The target is a BPSL0067 family protein from Duganella, possibly a single domain of it.

Target sequence: MEYRYKGSLAALENAAPVGDGGSVALVCHYAGAPATAVWRPGPRVLDALRVWPGTAIATFAAPTAGYTPMQGQCAALFLAAGPPDAEGRPSYIVILEQAPQQRIQPRIVRRYTPQQVKGLRLADCDNAEAYYLIR

Starting nanobody binder, numbered sequentially along the chain: QVQLVESGGGLVQAGGSLRLSCAASGSTFGKYNFGWYRQAPGKERELVAAILPKFRFTYYADSVKGRFTISRDNAKNTVYLQMNSLKPEDTAVYYCAAVNVDTGASYWGQGTQVTVSS

Co-folded model of the target and the binder:
Amino acid sequence: MEYRYKGSLAALENAAPVGDGGSVALVCHYAGAPATAVWRPGPRVLDALRVWPGTAIATFAAPTAGYTPMQGQCAALFLAAGPPDAEGRPSYIVILEQAPQQRIQPRIVRRYTPQQVKGLRLADCDNAEAYYLIR
Amino acid sequence: QVQLVESGGGLVQAGGSLRLSCAASGSTFGKYNFGWYRQAPGKERELVAAILPKFRFTYYADSVKGRFTISRDNAKNTVYLQMNSLKPEDTAVYYCAAVNVDTGASYWGQGTQVTVSS
């Protein structure tokens, strides 16, 4: 089962954060996602046939891992994908996110290779490859 | 369906400026997210700038922030990339791309060459 906010995503831009202002609170409040303890990764966002705007997504360290609510991991609402590369995979994704004491806002998340992730010390939240649909 | 035609490329000296245009023809211009990409010889195509019509949101790659500006003119169905303070490393073929926000369908232009001499 996929969790999805079906209201106006544009109306959420620049809205005050909900709950504790963390990324999990955003998807629980708007998309009806359950507590993180029961989250499991669905399809990888970049490999999914279709991700509808408003779908709750989150980072998972591996496709078989549960969600770990720690620094560098996050949840968000999916907004859009960039055009596909030669292999048919989106070149980037756009997410709607919140953080404590910040307004809800969109962000582009690019793809990075494992070498780039290691070399730049990127968090999972900074890498489109790390996002999955929440199940 | 949308057809995209880039123009405005050419040869320019370092420090100069160019404005690229991406004319969109076909159905609703407002249903598309637009982006400018570039591909230098021997490198992968990279996202340079993007503009999303449903949000007051633009994106720029770090290498072009402060020098390039993406904009759109709804009356002319055209997306622009104003490129200032050009550097030799900006030399590439520049492509316009559109993604339908409702269907996810994507479209690419044929590209326009930008060459920045030192």
């Amino acid at each position: 089962m996929e969790y999805r906010y079906k209201g106006s995503l544009a109306a959420l831009e620049n809205a005050a954060p909900v709950g504790d202002g963390g990324s999990v609170a955003l998807v629980c409040h708007y998309a009806g996602a359950p507590a993180t303890a029961v989250w499991r990764p669905g399809p990888r966002v970049l490999d999914a046939l279709r991700v509808w705007p408003g779908t709750a997504i989150a980072t998972f360290a591996a496709p078989t891992a549960g969600y770990t609510p720690m620094q560098g991991q996050c949840a968000a609402l999916f907004l859009a994908a960039g055009p596909p590369d030669a292999e048919g995979r989106p070149s980037y994704i756009v997410i709607l996110e919140q953080a404590p004491q910040q307004r809800i806002q969109p962000r582009i998340v690019r793809r990075y290779t494992p070498q780039q992730v290691k070399g730049l010390r990127l968090a999972d939240c900074d890498n489109a490859e790390a996002y999955y649909l929440i199940r | 369906q949308v057809q995209l035609v880039e123009s405005g490329g050419g040869l320019v000296q370092a420090g100069g400026s160019l404005r690229l245009s991406c004319a969109a023809s076909g159905s609703t211009f407002g249903k598309y997210n637009f982006g400018w990409y570039r591909q230098a010889p021997g490198k992968e195509r990279e996202l340079v700038a993007a503009i999303l019509p449903k949000f007051r949101f633009t994106y720029y790659a770090d290498s072009v922030k402060g020098r390039f500006t993406i904009s759109r003119d709804n009356a002319k169905n055209t997306v622009y990339l104003q490129m200032n303070s050009l550097k030799p490393e900006d030399t590439a073929v520049y492509y316009c791309a559109a993604v339908n926000v409702d269907t996810g369908a994507s479209y690419w232009g044929q590209g326009t060459q930008v060459t920045v001499s030192s």

Every structure and binding outcome described here comes from computation rather than experiment.

If Arg56 to Phe and Tyr59 to Arg are introduced into the binder in trial 1, the predicted verdict for binding is impairment. In the starting design, these CDR2 residues respectively graze target Glu13 and rest against target Ile108. The variant has no reliable pose, but arginine may be a poorer partner than an aromatic ring for the nonpolar isoleucine.

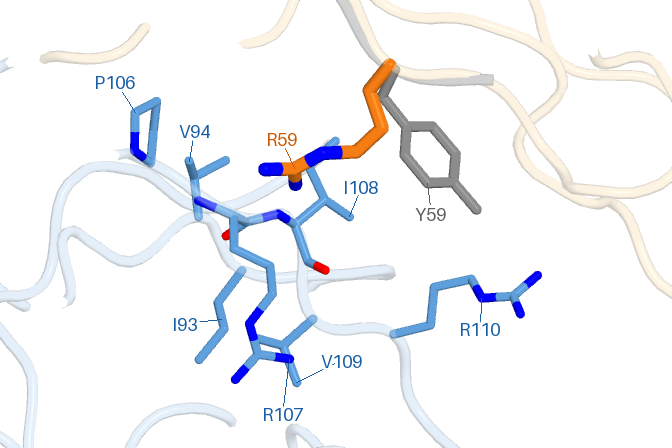
Tyr59 to Arg, overlaid on the earlier pose near target Ile108 and Arg110, with the old side chain gray, the new one orange and target residues blue. Each close-up shows one of several predicted models, with close polar atoms joined by dashes; the discussion ignores those that don't recur across predictions.

For the binder in complex with the target, trial 2, Leu52 to Arg with Ser106 to Gly, is predicted to reduce affinity. Binder Leu52 in CDR2 lies against target Val94, and binder Ser106 in CDR3 against target Pro83. The new contacts are uncertain, although placing a charge against valine is plausibly costly.

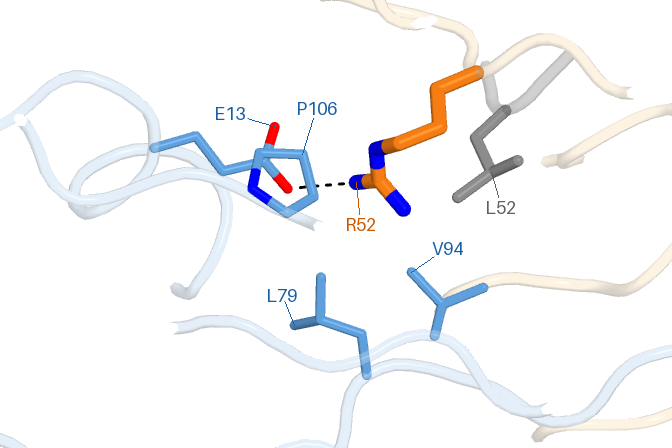
Leu52 to Arg, with target Leu79, Val94 and Pro106.

Relative to the running best, Leu52 to Val and Phe55 to Lys in trial 3 weaken the modelled association. Binder Phe55 in CDR2 covers a nonpolar patch of target Leu9, Ala10 and Leu79. No dependable pose emerges; lysine probably suits that patch poorly, and the shorter valine may fall short of target Val94.

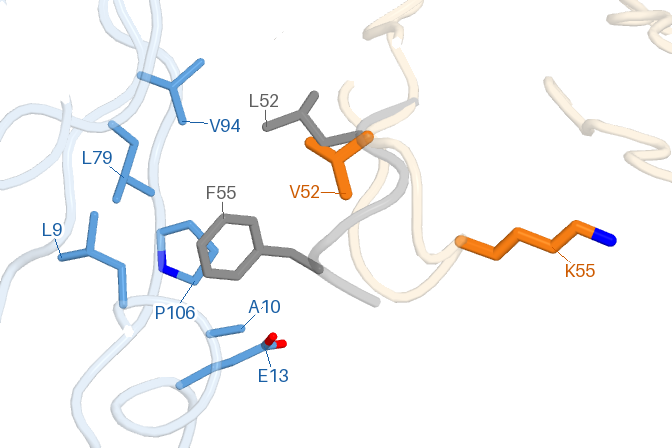
Leu52 to Val and Phe55 to Lys, overlaid on the earlier pose near target Leu9, Ala10, Leu79 and Val94.

Following Phe55 to Leu and Arg56 to Asp in trial 4, the target is expected to be bound less well than by the running best. The pose is again unresolved. Leucine offers the nonpolar patch less surface than phenylalanine, and aspartate could repel target Glu13, so either mutation might be responsible.

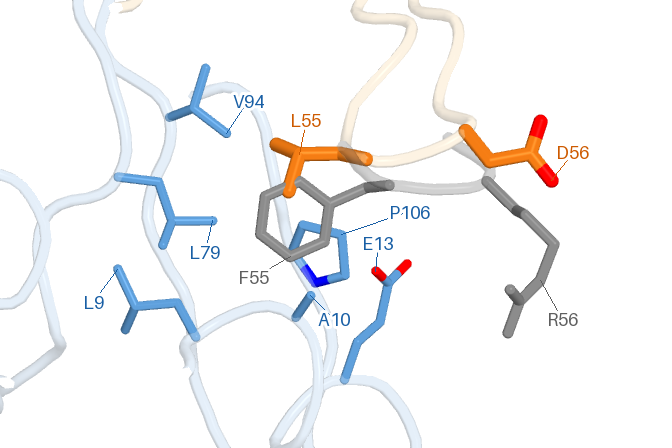
Phe55 to Leu and Arg56 to Asp, with target Leu9, Ala10, Glu13 and Leu79.

Predicted binding under Leu52 to Ser and Ala97 to Gly, trial 5, is impaired. Binder Ala97 in CDR3 only brushes target Pro83, so giving up leucine's contact with target Val94 seems the likelier cost, though the variant cannot be placed with confidence.

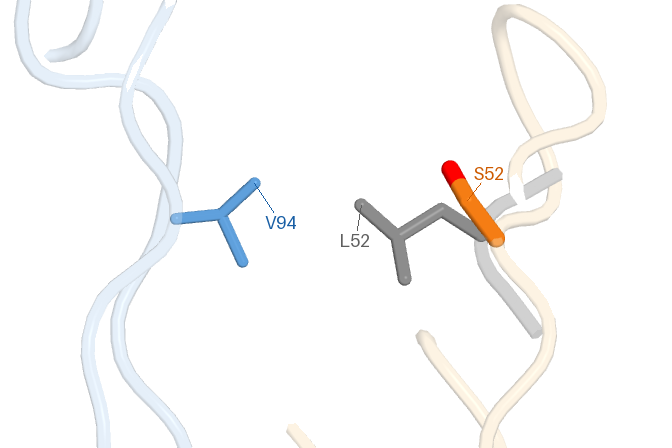
Leu52 to Ser, overlaid on the earlier pose beside target Val94.

If Lys54 to Gly is introduced in trial 6, the predicted verdict is a large improvement. The lysine merely skims target Ala10, and the glycine skims target Ala10 and Glu13. The gains lie next door: binder Phe55 reaches target Pro106, and the backbones of binder Arg56 and Phe57 hydrogen-bond to target Glu13. Glycine's conformational freedom probably lets CDR2 settle against the target. This variant becomes the running best.

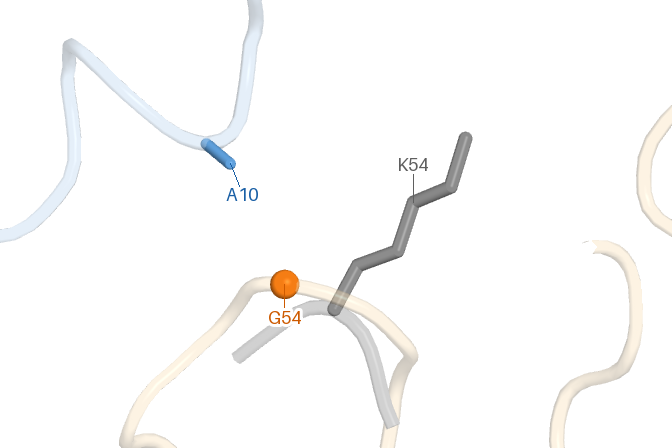
Lys54 to Gly, beside target Ala10.

For the complex, the Leu52 to Tyr and Phe55 to Tyr variant of trial 7 is computed to be strongly affinity-reducing. These binder positions previously engage target Val94 and the patch around target Leu79, but now no trustworthy pose is found. A ring may crowd position 52, and a hydroxyl at 55 may be buried without a partner.

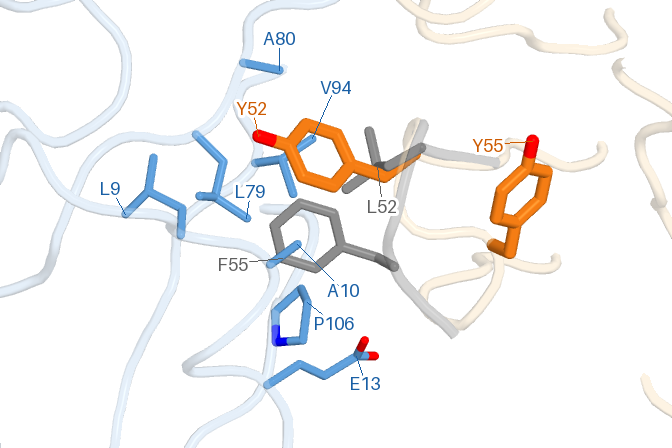
Leu52 to Tyr and Phe55 to Tyr, overlaid on the earlier pose near target Leu9, Ala10, Leu79, Val94 and Pro106.

Relative to the running best, Val99 to Ser and Asp102 to Asn in trial 8 weaken the predicted association. Binder Val99 fits against target Gly82 and Pro83, which the smaller, polar serine only grazes. Binder positions 101 and 102 both lose backbone hydrogen bonds to target Arg50. Binder Phe57 gains contact with target Arg107, apparently too little to offset the looser CDR3.

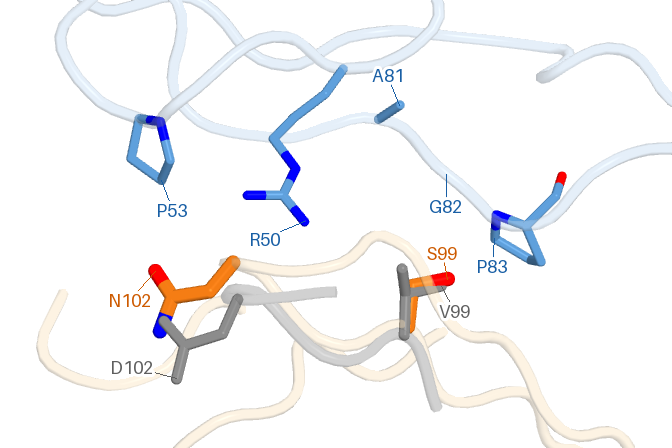
Val99 to Ser and Asp102 to Asn, with target Arg50, Gly82 and Pro83.

Following Asn33 to His and Arg56 to Thr in trial 9, the target is expected to be bound better than by the running best. In CDR1, asparagine hardly reaches target Ala80, whereas histidine both rests on target Tyr92 and hydrogen-bonds to it. Binder Thr56 keeps the backbone bond to target Glu13 and adds one through its hydroxyl, while binder Leu52 gains target Pro106. Either mutation could contribute, and both are carried forward.

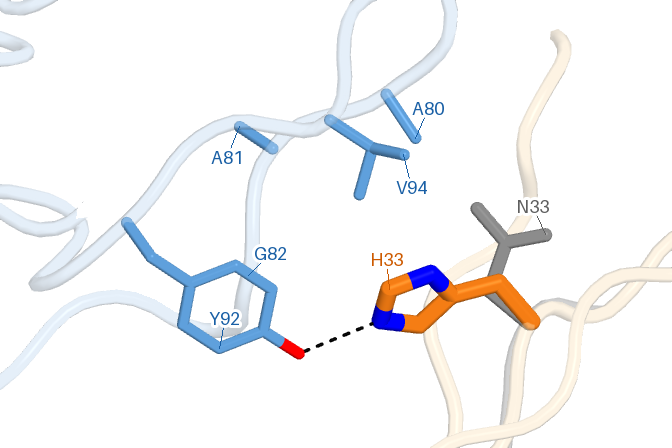
Asn33 to His, with target Ala80 and Tyr92.

Modelled binding under Phe55 to Tyr and Phe57 to Ser, trial 10, is severely impaired. Binder Tyr55 makes no lasting target contact. Binder Phe57 lies across target Pro106 and Ile108, which serine scarcely touches, and the backbone bonds from binder positions 56 and 57 to target Glu13 disappear. The nonpolar rings appear to anchor the loop, though their roles are not separated.

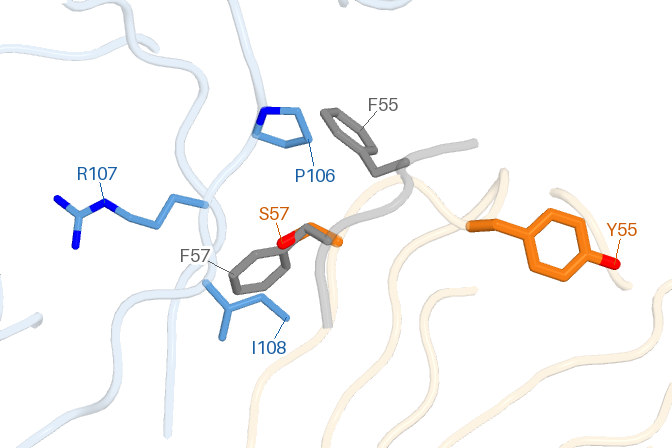
Phe55 to Tyr and Phe57 to Ser, with the old binder overlaid on the new pose near target Pro106, Arg107 and Ile108.

If Leu52 to Thr and Tyr59 to Asp are introduced in trial 11, the predicted verdict is a large impairment. Binder Asp59 forms a salt bridge with target Arg110, which binder Leu47 also engages. However, binder Thr52 trades target Val94 for Ile108, binder Phe55 leaves target Leu9 and Ala10, and binder Tyr37 loses a hydrogen bond to target Tyr92. The binder seems to shift, gaining a charge pair at the expense of nonpolar contact.

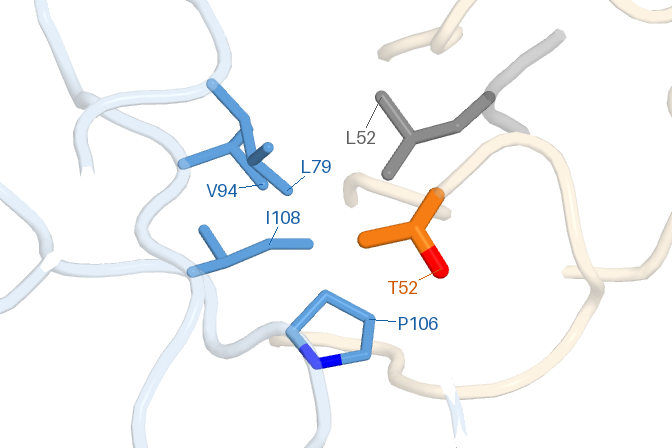
Leu52 to Thr, with target Leu79, Val94, Pro106 and Ile108.

For the complex, Gly54 to Ser with Asp102 to Asn in trial 12 is predicted to reduce affinity greatly. Binder Ser54 loses the light contact with target Ala10, and binder Asn102 only grazes target Arg50 in place of a backbone bond. These small changes hardly explain the size of the drop; serine may restrict the turn that glycine allows.

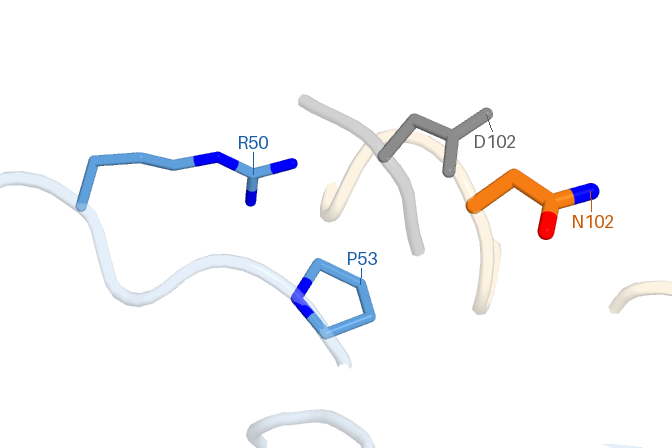
Asp102 to Asn, with target Arg50 and Pro53.

Relative to the running best, Asp102 to Asn and Thr103 to Asn in trial 13 leave the predicted association about the same. Both binder positions lose backbone bonds to target Arg50, and binder His33 switches its hydrogen bond from target Tyr92 to the backbone of target Ala81. The Arg50 bonds thus look dispensable, suggesting that the serines mattered more in trials 8 and 12. Neither mutation is kept.

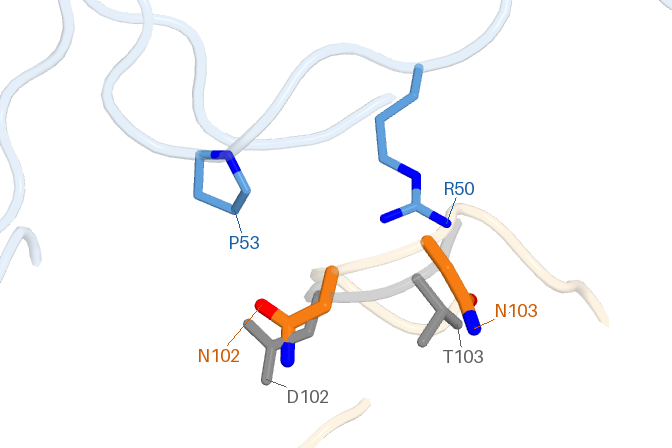
Asp102 to Asn and Thr103 to Asn, with target Arg50 and Pro53.

Following Gly104 to His and Ser106 to Ala in trial 14, the target is expected to be bound better than by the running best. Binder Gly104 has no consistent contact, whereas histidine nestles against target Val51, Phe78 and Ala81 and hydrogen-bonds to the Val51 backbone. Binder Ala106 meets target Pro84 as well as Pro83. Binder His33 gains target Ala80 and binder Asp102 gains target Trp52, although binder Tyr37 loses its bond to target Tyr92. Covering unused nonpolar surface probably explains the gain, and the pair is carried forward.

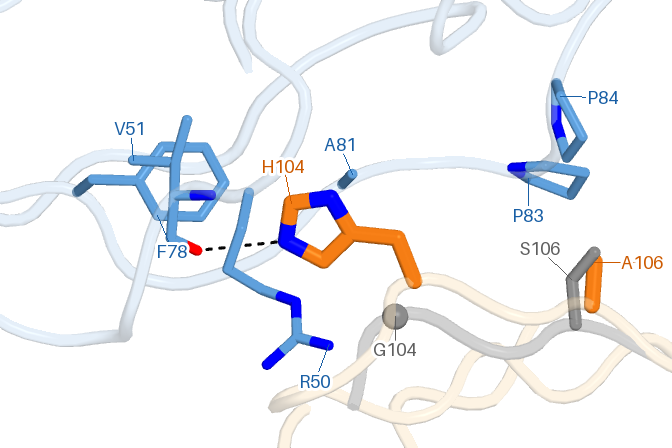
Gly104 to His and Ser106 to Ala, with target Val51, Phe78, Ala81, Pro83 and Pro84.

Computed binding under Ala50 to Gln and Tyr59 to Arg, trial 15, is severely impaired. Binder Ala50 sits lightly by target Tyr92 and Ile108, while binder Tyr59 rests on Ile108 and hydrogen-bonds to target Arg110. The variant yields no credible pose; glutamine may not fit, and arginine could repel target Arg110.

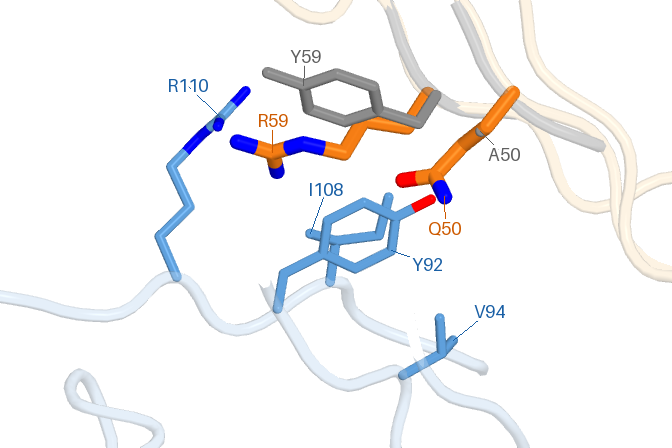
Ala50 to Gln and Tyr59 to Arg, overlaid on the earlier pose near target Tyr92, Ile108 and Arg110.

The best design is that of trial 14, carrying Asn33 to His, Lys54 to Gly, Arg56 to Thr, Gly104 to His and Ser106 to Ala. It is predicted to bind far better than the start, with a confidently modelled interface.

Final sequence: QVQLVESGGGLVQAGGSLRLSCAASGSTFGKYHFGWYRQAPGKERELVAAILPGFTFTYYADSVKGRFTISRDNAKNTVYLQMNSLKPEDTAVYYCAAVNVDTHAAYWGQGTQVTVSS

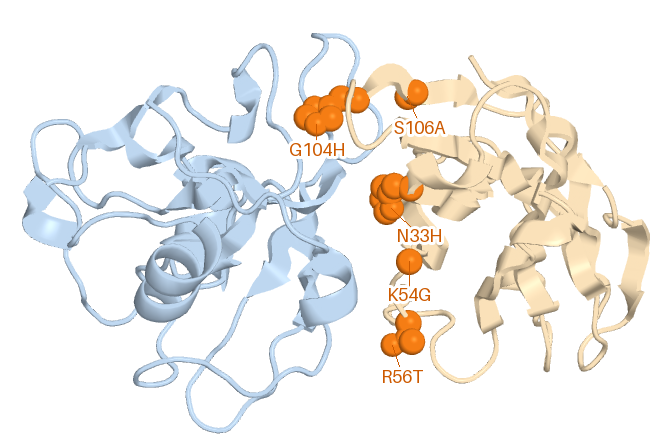
The final complex, with the target pale blue, the binder pale orange and side chains that differ from the start as orange spheres.

Against this target, the predictions favor a largely nonpolar CDR2: binder Leu52 on target Val94, Phe55 on target Leu9, Ala10 and Leu79, and Phe57 and Tyr59 along target Pro106 and Ile108. Glycine at binder position 54, the only mutation tested alone, appears to let the loop's backbone bond to target Glu13, which binder Thr56 also engages.

Elsewhere they favor rings that can also hydrogen-bond, with binder His33 at target Tyr92 and His104 at target Val51 and Phe78. Binder Val99 and Ala106, with framework Tyr37 and Trp108, supply nonpolar cover around target Pro83, and framework Leu47 rests on target Tyr92.

With the caveat that these changes were tested in pairs, the predictions disfavor replacing binder Leu52 or Phe55, even conservatively, placing a charge at 59, enlarging Ala50, or putting serine at 54, 57 or 99. They favor preserving nonpolar fit over gaining a salt bridge to target Arg110.